# Stepwise substitutions in a nanobody against an mRNA interferase

The target was an mRNA interferase from Verrucomicrobiota: MNPSVITKINSFEVWLADFGFIGKIRPVLILSIPQENDARNLVVVLPLTSQIRGLRGEVNIGKPKWLPKQSAVNIQGIASIDANKLVRKMGKLTDSQITNIKEKLCEYLSL

Starting nanobody (VHH), numbered sequentially along the chain: QVQLVESGGGSVQAGGSLRLSCAASGYEDDEYYVGWFRQAPGKEREGVAALFIEIDFRYYADSVKGRFTVSLDNAKNTVYLQMNSLKPEDTALYYCAAEPDDYDGQVSDNDDFYWGQGTQVTVSA

The predicted pose of the binder on its target:
């Protein structure tokens, strides 16, 4: 476990994640709240998409200044990734965006 | 439609240098990934260096760090791979690749690159 990486990652931040040369470097939204004593060095994420389809499972977040394109959060892409794959923080969502994502995520997952 | 043409390959002795060029046409000045890959006979294609243009991020395989440099000339829509201190194990067919879209909302492997035809690099001992 890398404590410095864990303690600098906060939920609802958007980070670049490194999936290698084939998987590329991609923006993801952090959902989990990493803690030093977590069972695994993992974070739960939702990937972002610039290929917006306007269909169920997407949450449009517009084009924040720290993103290069109009984007949506892809709830269907929910995944757990090694925290070591996170490269750098890009930005953080607004409170209203966070509220909307929480609502849509709970709806999609029947929570 | 993006089309990619590599050039600059050739034969050199170990310790030598080459600069590969990847000229793109049909290329929009948008956020995109451009990478260099290589394939030696009997081996799988591997990533060498990549440039994420929008975020000015350069990524290198461990085997080439400090020896290879990727760069962009926007005026010519050309990406370069400067290869210094070449070794026999660098011998391979080198390809450039580009992804026309930025990010597609998945965390899985993706091989939807547009590929060039490749340029041969041969490094003799």
């Amino acid at each position: 476990m890398n404590p410095s990486v864990i303690t600098k990652i906060n939920s609802f931040e958007v980070w670049l994640a490194d999936f290698g040369f084939i998987g590329k470097i991609r923006p993801v939204l952090i959902l989990s709240i990493p803690q030093e004593n977590d069972a695994r060095n993992l974070v739960v994420v939702l990937p972002l998409t610039s290929q917006i389809r306007g269909l169920r499972g997407e949450v449009n977040i517009g084009k924040p200044k720290w993103l290069p394109k109009q984007s949506a959060v892809n709830i269907q892409g929910i995944a757990s990734i090694d925290a070591n794959k996170l490269v750098r923080k890009m930005g953080k969502l607004t409170d209203s965006q966070i509220t909307n994502i929480k609502e849509k995520l709970c709806e999609y997952l029947s929570l | 439609q993006v089309q990619l043409v590599e050039s600059g390959g050739g034969s050199v002795q170990a310790g030598g240098s080459l600069r590969l060029s990847c000229a793109a046409s049909g290329y929009e000045d948008d956020e995109y990934y451009v990478g260099w890959f290589r394939q030696a006979p009997g081996k799988e294609r591997e990533g060498v260096a990549a440039l994420f243009i929008e975020i000015d991020f350069r990524y290198y395989a461990d085997s080439v760090k400090g020896r290879f440099t990727v760069s962009l000339d926007n005026a010519k829509n050309t990406v370069y791979l400067q290869m210094n201190s070449l070794k026999p194990e660098d011998t391979a067919l080198y390809y450039c690749a580009a992804e026309p879209d930025d990010y597609d909302g998945q965390v899985s492997d993706n091989d939807d690159f547009y590929w060039g035809q490749g340029t041969q690099v041969t490094v003799s001992a």

Every structure and binding effect below was computed, and none was measured.

## Mutant 1: E31D/Y103R

The binder's E31 (CDR1) grazed target K69. Y103 (CDR3) nestled among target P27, L48, T49, S50 and P68, hydrogen-bonding to S50 and S71. The pair was a predicted loss, and no reliable complex emerged. Arginine may have suited the ring's partly nonpolar site badly, though E31D was not tested separately.

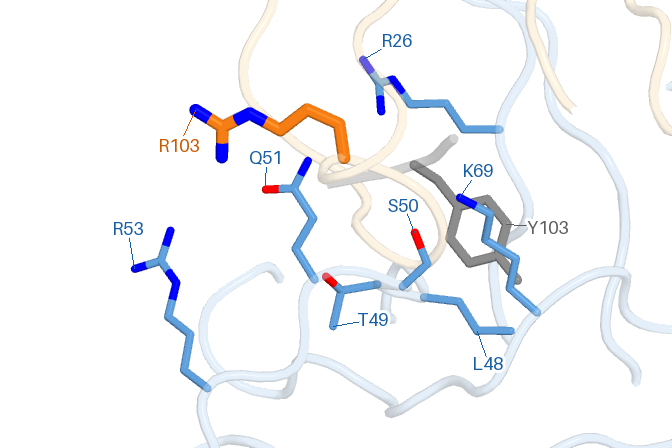
Y103R overlaid on the earlier pose near target L48, T49 and S50, with the old side chain gray, the new one orange and target residues blue. Dashes in these pictures mark polar contacts in a single prediction; a bond that most other predictions lack is treated as absent in the text.

## Mutant 2: D104F/G105I

In CDR3, D104 formed a salt bridge with target R26, while the G105 backbone hydrogen-bonded to target L48 and N74. This mutant was a poorer predicted binder and could not be placed with confidence. Bulky hydrophobic groups probably fitted poorly in such polar surroundings.

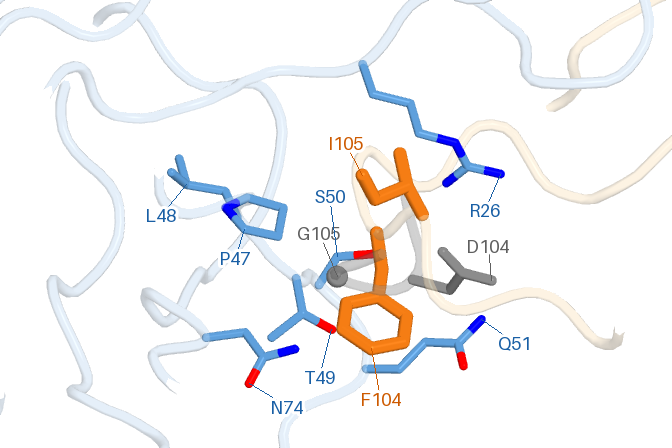
D104F/G105I overlaid on the earlier pose near target R26, L48 and N74.

## Mutant 3: F52H/I55F

In CDR2, F52 lay against target K24 and I25, and I55 touched only target L16. The result was a predicted gain, making this the best design so far. H52 retained I25, while F55 spread across target L16, I25, P27, P68 and M90 and made a backbone hydrogen bond to R88. The ring likely covered this hydrophobic patch more fully, though either substitution could have contributed.

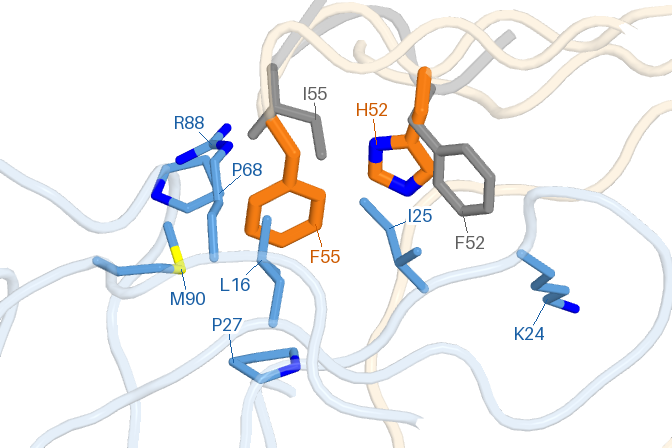
F52H/I55F with target L16, I25, P27, P68 and M90.

## Mutant 4: Y59F/D104M

Y59 (CDR2) now rested on target loop residues I22 and G23, and D104 only skimmed target R26, L48, T49 and Q51. A predicted loss followed. F59 kept the same partners and M104 leaned on Q51, so the contacts explained little. Removing a negative charge near R26 may have mattered.

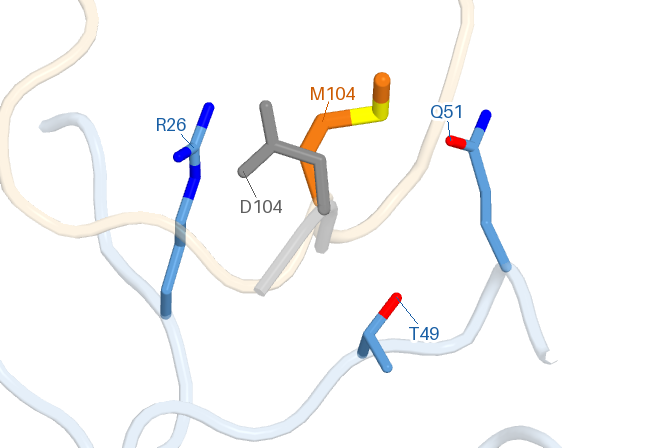
D104M beside target R26, T49 and Q51.

## Mutant 5: Y103W/F113N

Y103 sat in its site with a hydrogen bond to target S71, and F113 (CDR3) covered target F21 and K24. The mutant was a poorer predicted binder. W103 reached target R26, L67 and P68 but gave up L48 and the S71 bond, and N113 lost K24. Either a poorer fit at 103 or the missing ring at 113 could have been responsible.

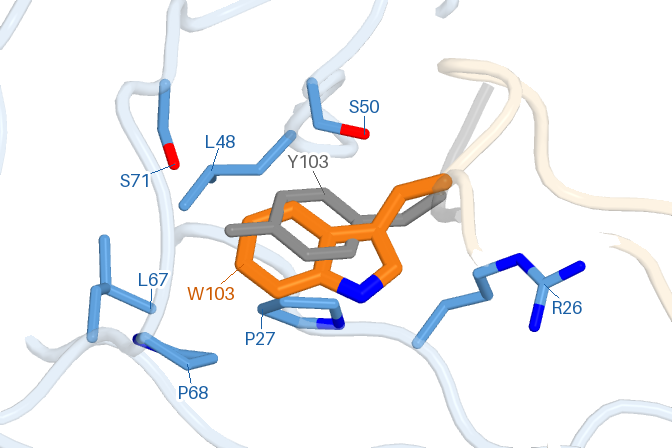
Y103W among target R26, P27, L48, S50, L67, P68 and S71.

## Mutant 6: D30S/E99L/G105D/S108I

D30 (CDR1) and S108 (CDR3) had no consistent partners. E99 (CDR3) formed a salt bridge with target K24, and the G105 backbone bonded to target L48 and N74. Together the substitutions gave a predicted gain and were carried forward.

The nanobody settled into a different position. D105 hydrogen-bonded to N74, L99 and I108 brushed the target loop around G23, and S30 stayed free. Binder Y59 also gained a hydrogen bond to the target's G20 backbone. No single substitution could be credited, but the K24 salt bridge was evidently dispensable in this combination.

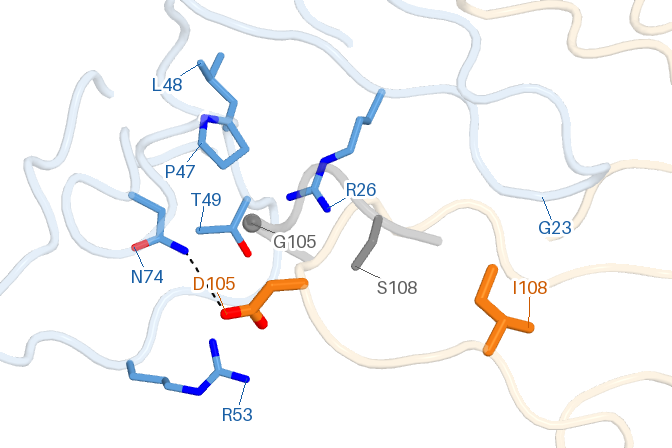
G105D/S108I near target G23, R26, L48 and N74.

## Mutant 7: L99T/D104Y

L99 lightly touched target I22 and G23. D104 now had a salt bridge with target R53, hydrogen bonds to T49 and R26, and contact with Q51. The predicted loss was large. T99 made no lasting contact, and Y104 kept only its backbone bond to R26. Tyrosine probably could not replace a small carboxylate in this polar network, although L99T may have shared the blame.

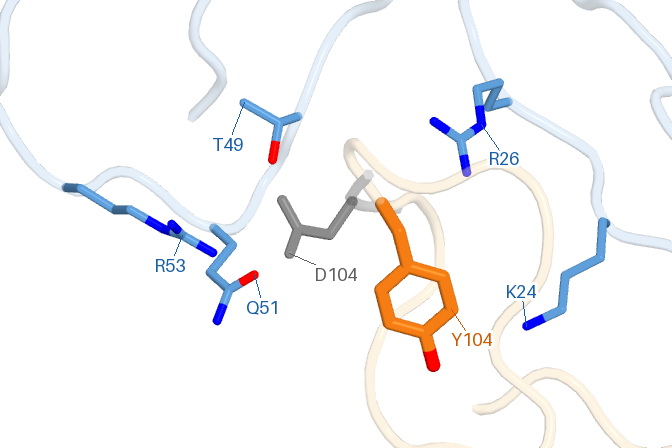
D104Y near target R26, T49, Q51 and R53.

## Mutant 8: E54G/Y103F

E54 (CDR2) lay against target P68, and Y103 hydrogen-bonded to target S71 and the K69 backbone. This was a poorer predicted binder. F103 stayed in the site and kept its backbone bonds, but lacked the hydroxyl needed for those side-chain bonds. G54 hardly reached P68. Both changes plausibly cost something.

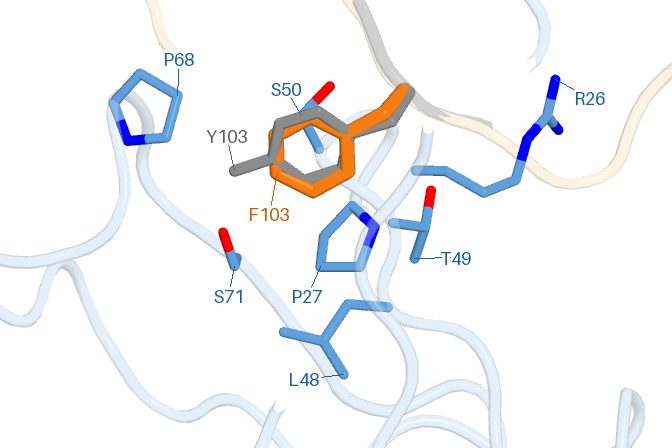
Y103F among target P27, L48, T49, S50, P68 and S71.

## Mutant 9: Y59F

Y59 lay along target G20, F21 and I22, hydrogen-bonding to the G20 backbone. Removing only its hydroxyl produced a predicted loss. F59 merely grazed target D18 and G20, suggesting that the hydroxyl helped seat the ring against this loop.

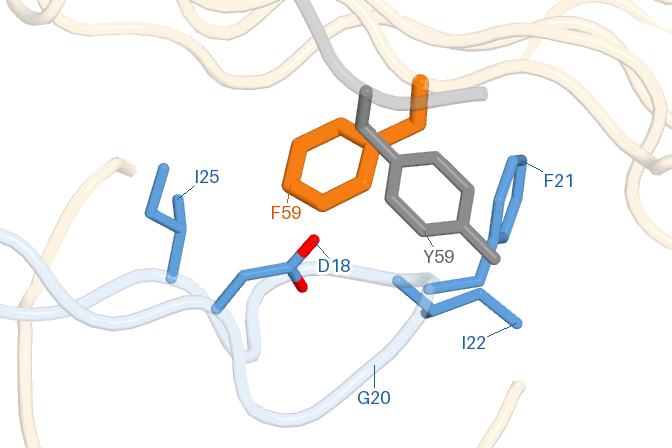
Y59F beside target D18, G20, F21 and I22.

## Mutant 10: D102L/D104T

D102 (CDR3) hydrogen-bonded to target Q51 and formed a salt bridge with K69, while D104 engaged target R26, T49, Q51 and R53. The double mutant was a poorer predicted binder. L102 had no stable partner, and T104 kept R26 and Q51 but lost T49 and R53. Stripping both acidic groups probably weakened the match to this basic, polar surface.

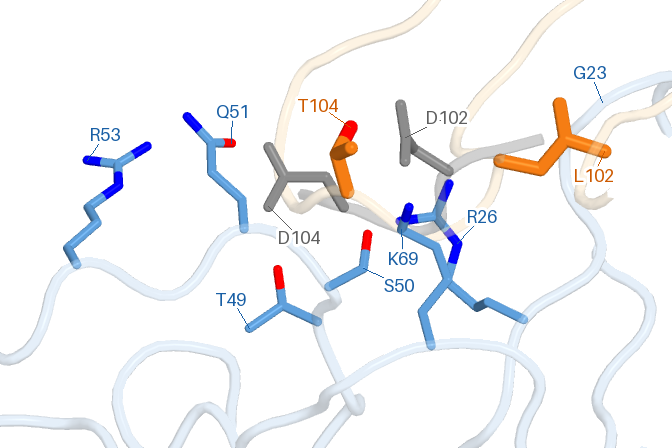
D102L/D104T near target T49, Q51, R53 and K69.

## Mutant 11: I53P/D111S

Neither I53 (CDR2) nor D111 (CDR3) had a consistent target contact. The pair brought a predicted gain and became the best design so far. The new residues also stayed off the target, while binder S30 gained a backbone bond to target K69 and Y59 lost its bond to target G20. The contacts offered no clear explanation, though proline might have stiffened CDR2.

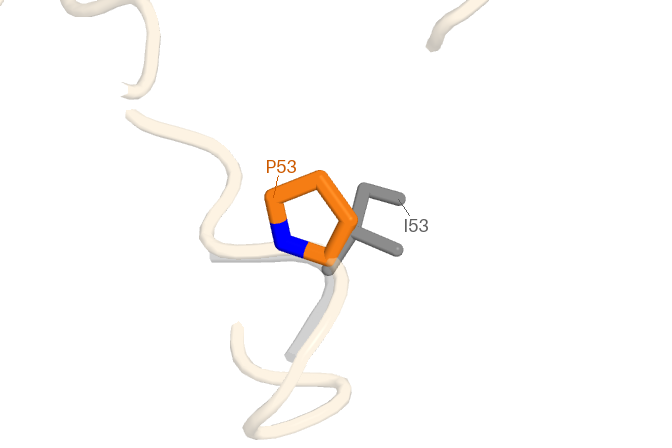
I53P, with no target residue near enough to draw.

## Mutant 12: D101S/Q106G

In CDR3, D101 rested against target K69 and Q106 just reached target R53. This mutant was a better predicted binder, so both substitutions stayed. S101 hydrogen-bonded to K69, G106 made no regular contact, and neighboring D105 settled against target N74. Serine may have fitted K69 better, or glycine may have eased the loop's turn.

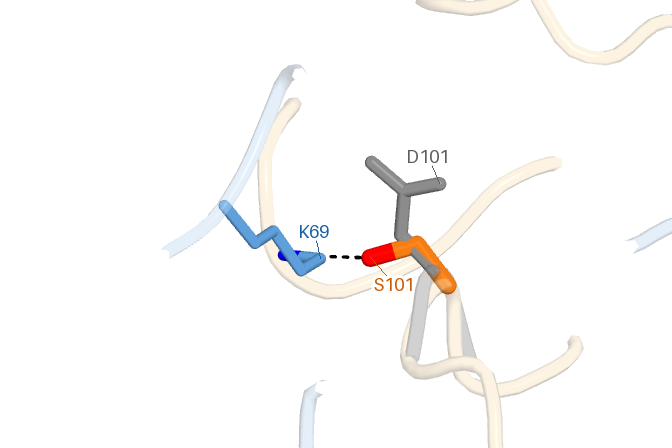
D101S beside target K69.

## Mutant 13: G35R/Y103W

G35 (CDR1) was in faint contact with target I22, and Y103 held its usual site, bonded to target S71. A large predicted loss resulted. R35 hydrogen-bonded to the target's F21 and G23 backbone, but the binder moved, and W103 lacked the S71 bond. The extra bulk at either position may have displaced a better arrangement despite the new bonds.

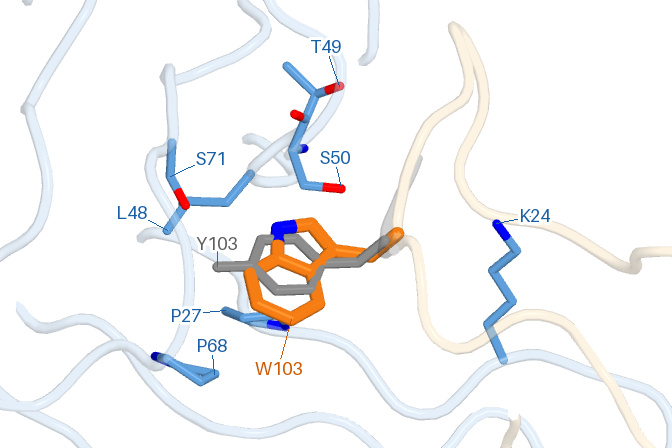
Y103W among target P27, L48, T49, S50, P68 and S71.

## Mutant 14: Y59F/Y103T

Y59 covered target G20, F21 and I22, while Y103 spanned target P27, L48 to S50, P68 and K69. This was a much poorer predicted binder. The complex rearranged, F59 retained only I22, and T103 had no lasting contact. Threonine was probably too short to fill the site, compounding a Y59F substitution already unfavorable alone.

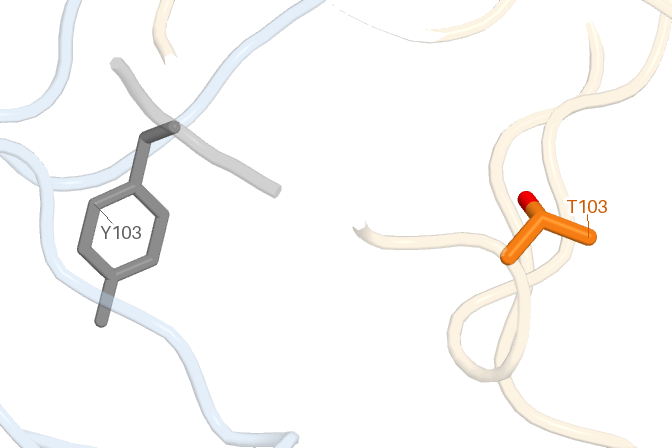
Y103T with the earlier binder overlaid on the new pose and no target residue near enough to draw.

## Mutant 15: E54W/S101D

E54 touched target P68, and S101 hydrogen-bonded to target K69. The outcome was a predicted loss. W54 extended over target W66, L67 and P68, and D101 contacted K69 with a backbone bond but no salt bridge. Binder Y103 lost touch with K69, and F57 with target L16. Undoing D101S or adding bulk at 54 may have outweighed the wider contact.

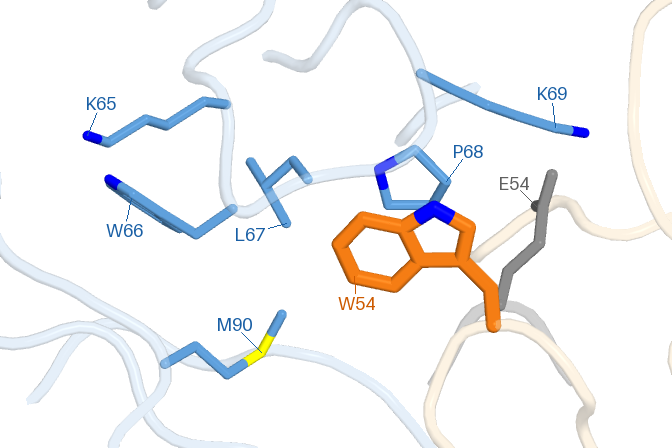
E54W beside target W66, L67 and P68.

## Mutant 16: F57Y

F57 (CDR2) lay across the target's strand residues L16, D18, I25 and V87. Tyrosine made a better predicted binder and was retained. Y57 kept all those partners and added a hydrogen bond to D18. The likely benefit was a hydroxyl satisfying the carboxylate at the edge of a hydrophobic patch.

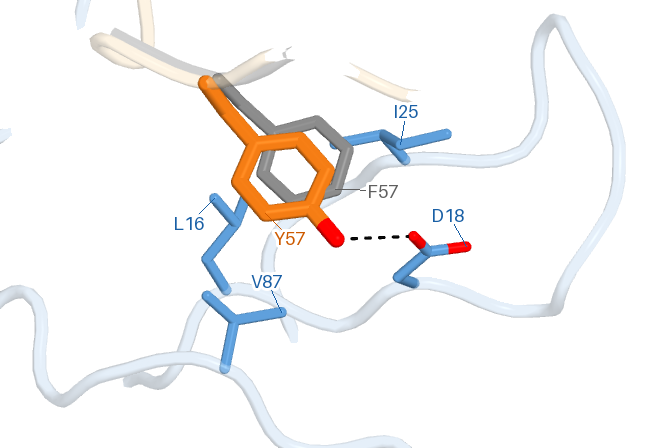
F57Y with target L16, D18, I25 and V87.

## Mutant 17: Y103Q

Y103 still filled the site between target P27, L48 and P68, with hydrogen bonds to T49, S50 and S71. This single substitution caused a large predicted loss. Q103 found no stable contact and the nanobody shifted. A flexible amide apparently could not anchor CDR3 as the tyrosine had.

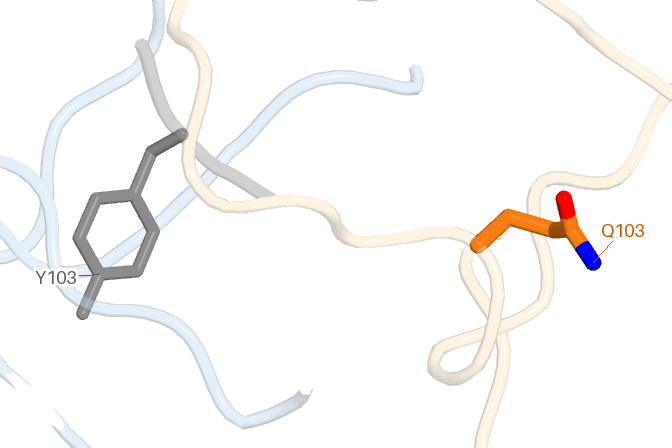
Y103Q with the earlier binder overlaid on the new pose and no target residue near enough to draw.

## Mutant 18: D102S

D102 hydrogen-bonded to target S50 and Q51 and formed a salt bridge with K69. Predicted binding was essentially unchanged, and aspartate stayed. S102 kept only the Q51 interactions, so the salt bridge apparently added little over a small polar residue.

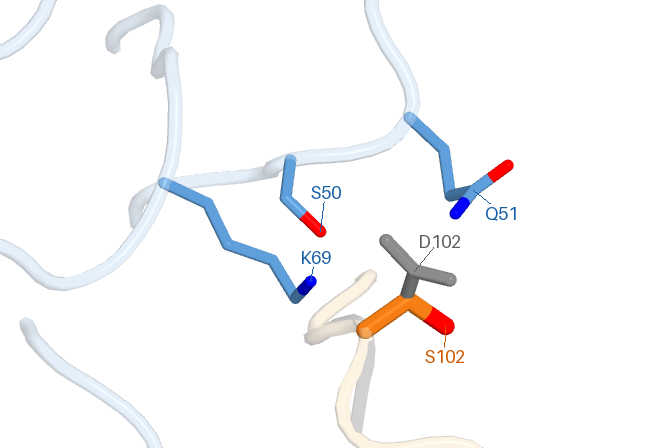
D102S near target S50, Q51 and K69.

## What the predictions favor against this target

Mutant 16 was the best overall, a far better predicted binder than the start. It combined mutants 3, 6, 11, 12 and 16.

Final sequence: QVQLVESGGGSVQAGGSLRLSCAASGYEDSEYYVGWFRQAPGKEREGVAALHPEFDYRYYADSVKGRFTVSLDNAKNTVYLQMNSLKPEDTALYYCAALPSDYDDGVIDNSDFYWGQGTQVTVSA

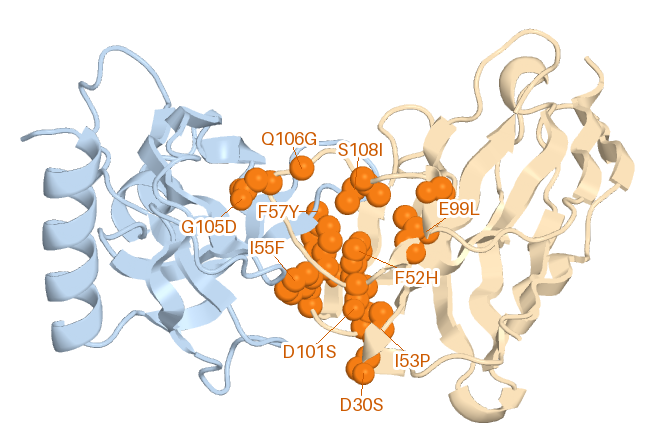
The final complex, with the target pale blue, the binder pale orange and side chains that differ from the start as orange spheres.

The predictions favored tyrosine at binder position 103, with its ring among target P27, L48 and P68 and its hydroxyl at S71. Every mutant replacing it was a predicted loss, although only glutamine was tested alone.

In CDR2, they favored aromatic rings: F55 over the target's L16/I25/M90 patch, Y57 bonding to target D18, and Y59 along the target's G20 to I22 loop. Single substitutions supported the hydroxyls at both 57 and 59.

Around Y103, they favored small polar or acidic side chains: S101 facing target K69, aspartate or serine at 102 facing Q51, D104 facing T49 and R53, and D105 facing R26 and N74. Apart from 102, this evidence came from combined substitutions.

The changes to avoid, on these predictions, were replacing Y103, removing either of those CDR2 hydroxyls, and putting hydrophobic residues into the acidic stretch of CDR3. Added bulk at 35 or 54 was also suspect, since both appeared in poorer predicted binders despite making new contacts.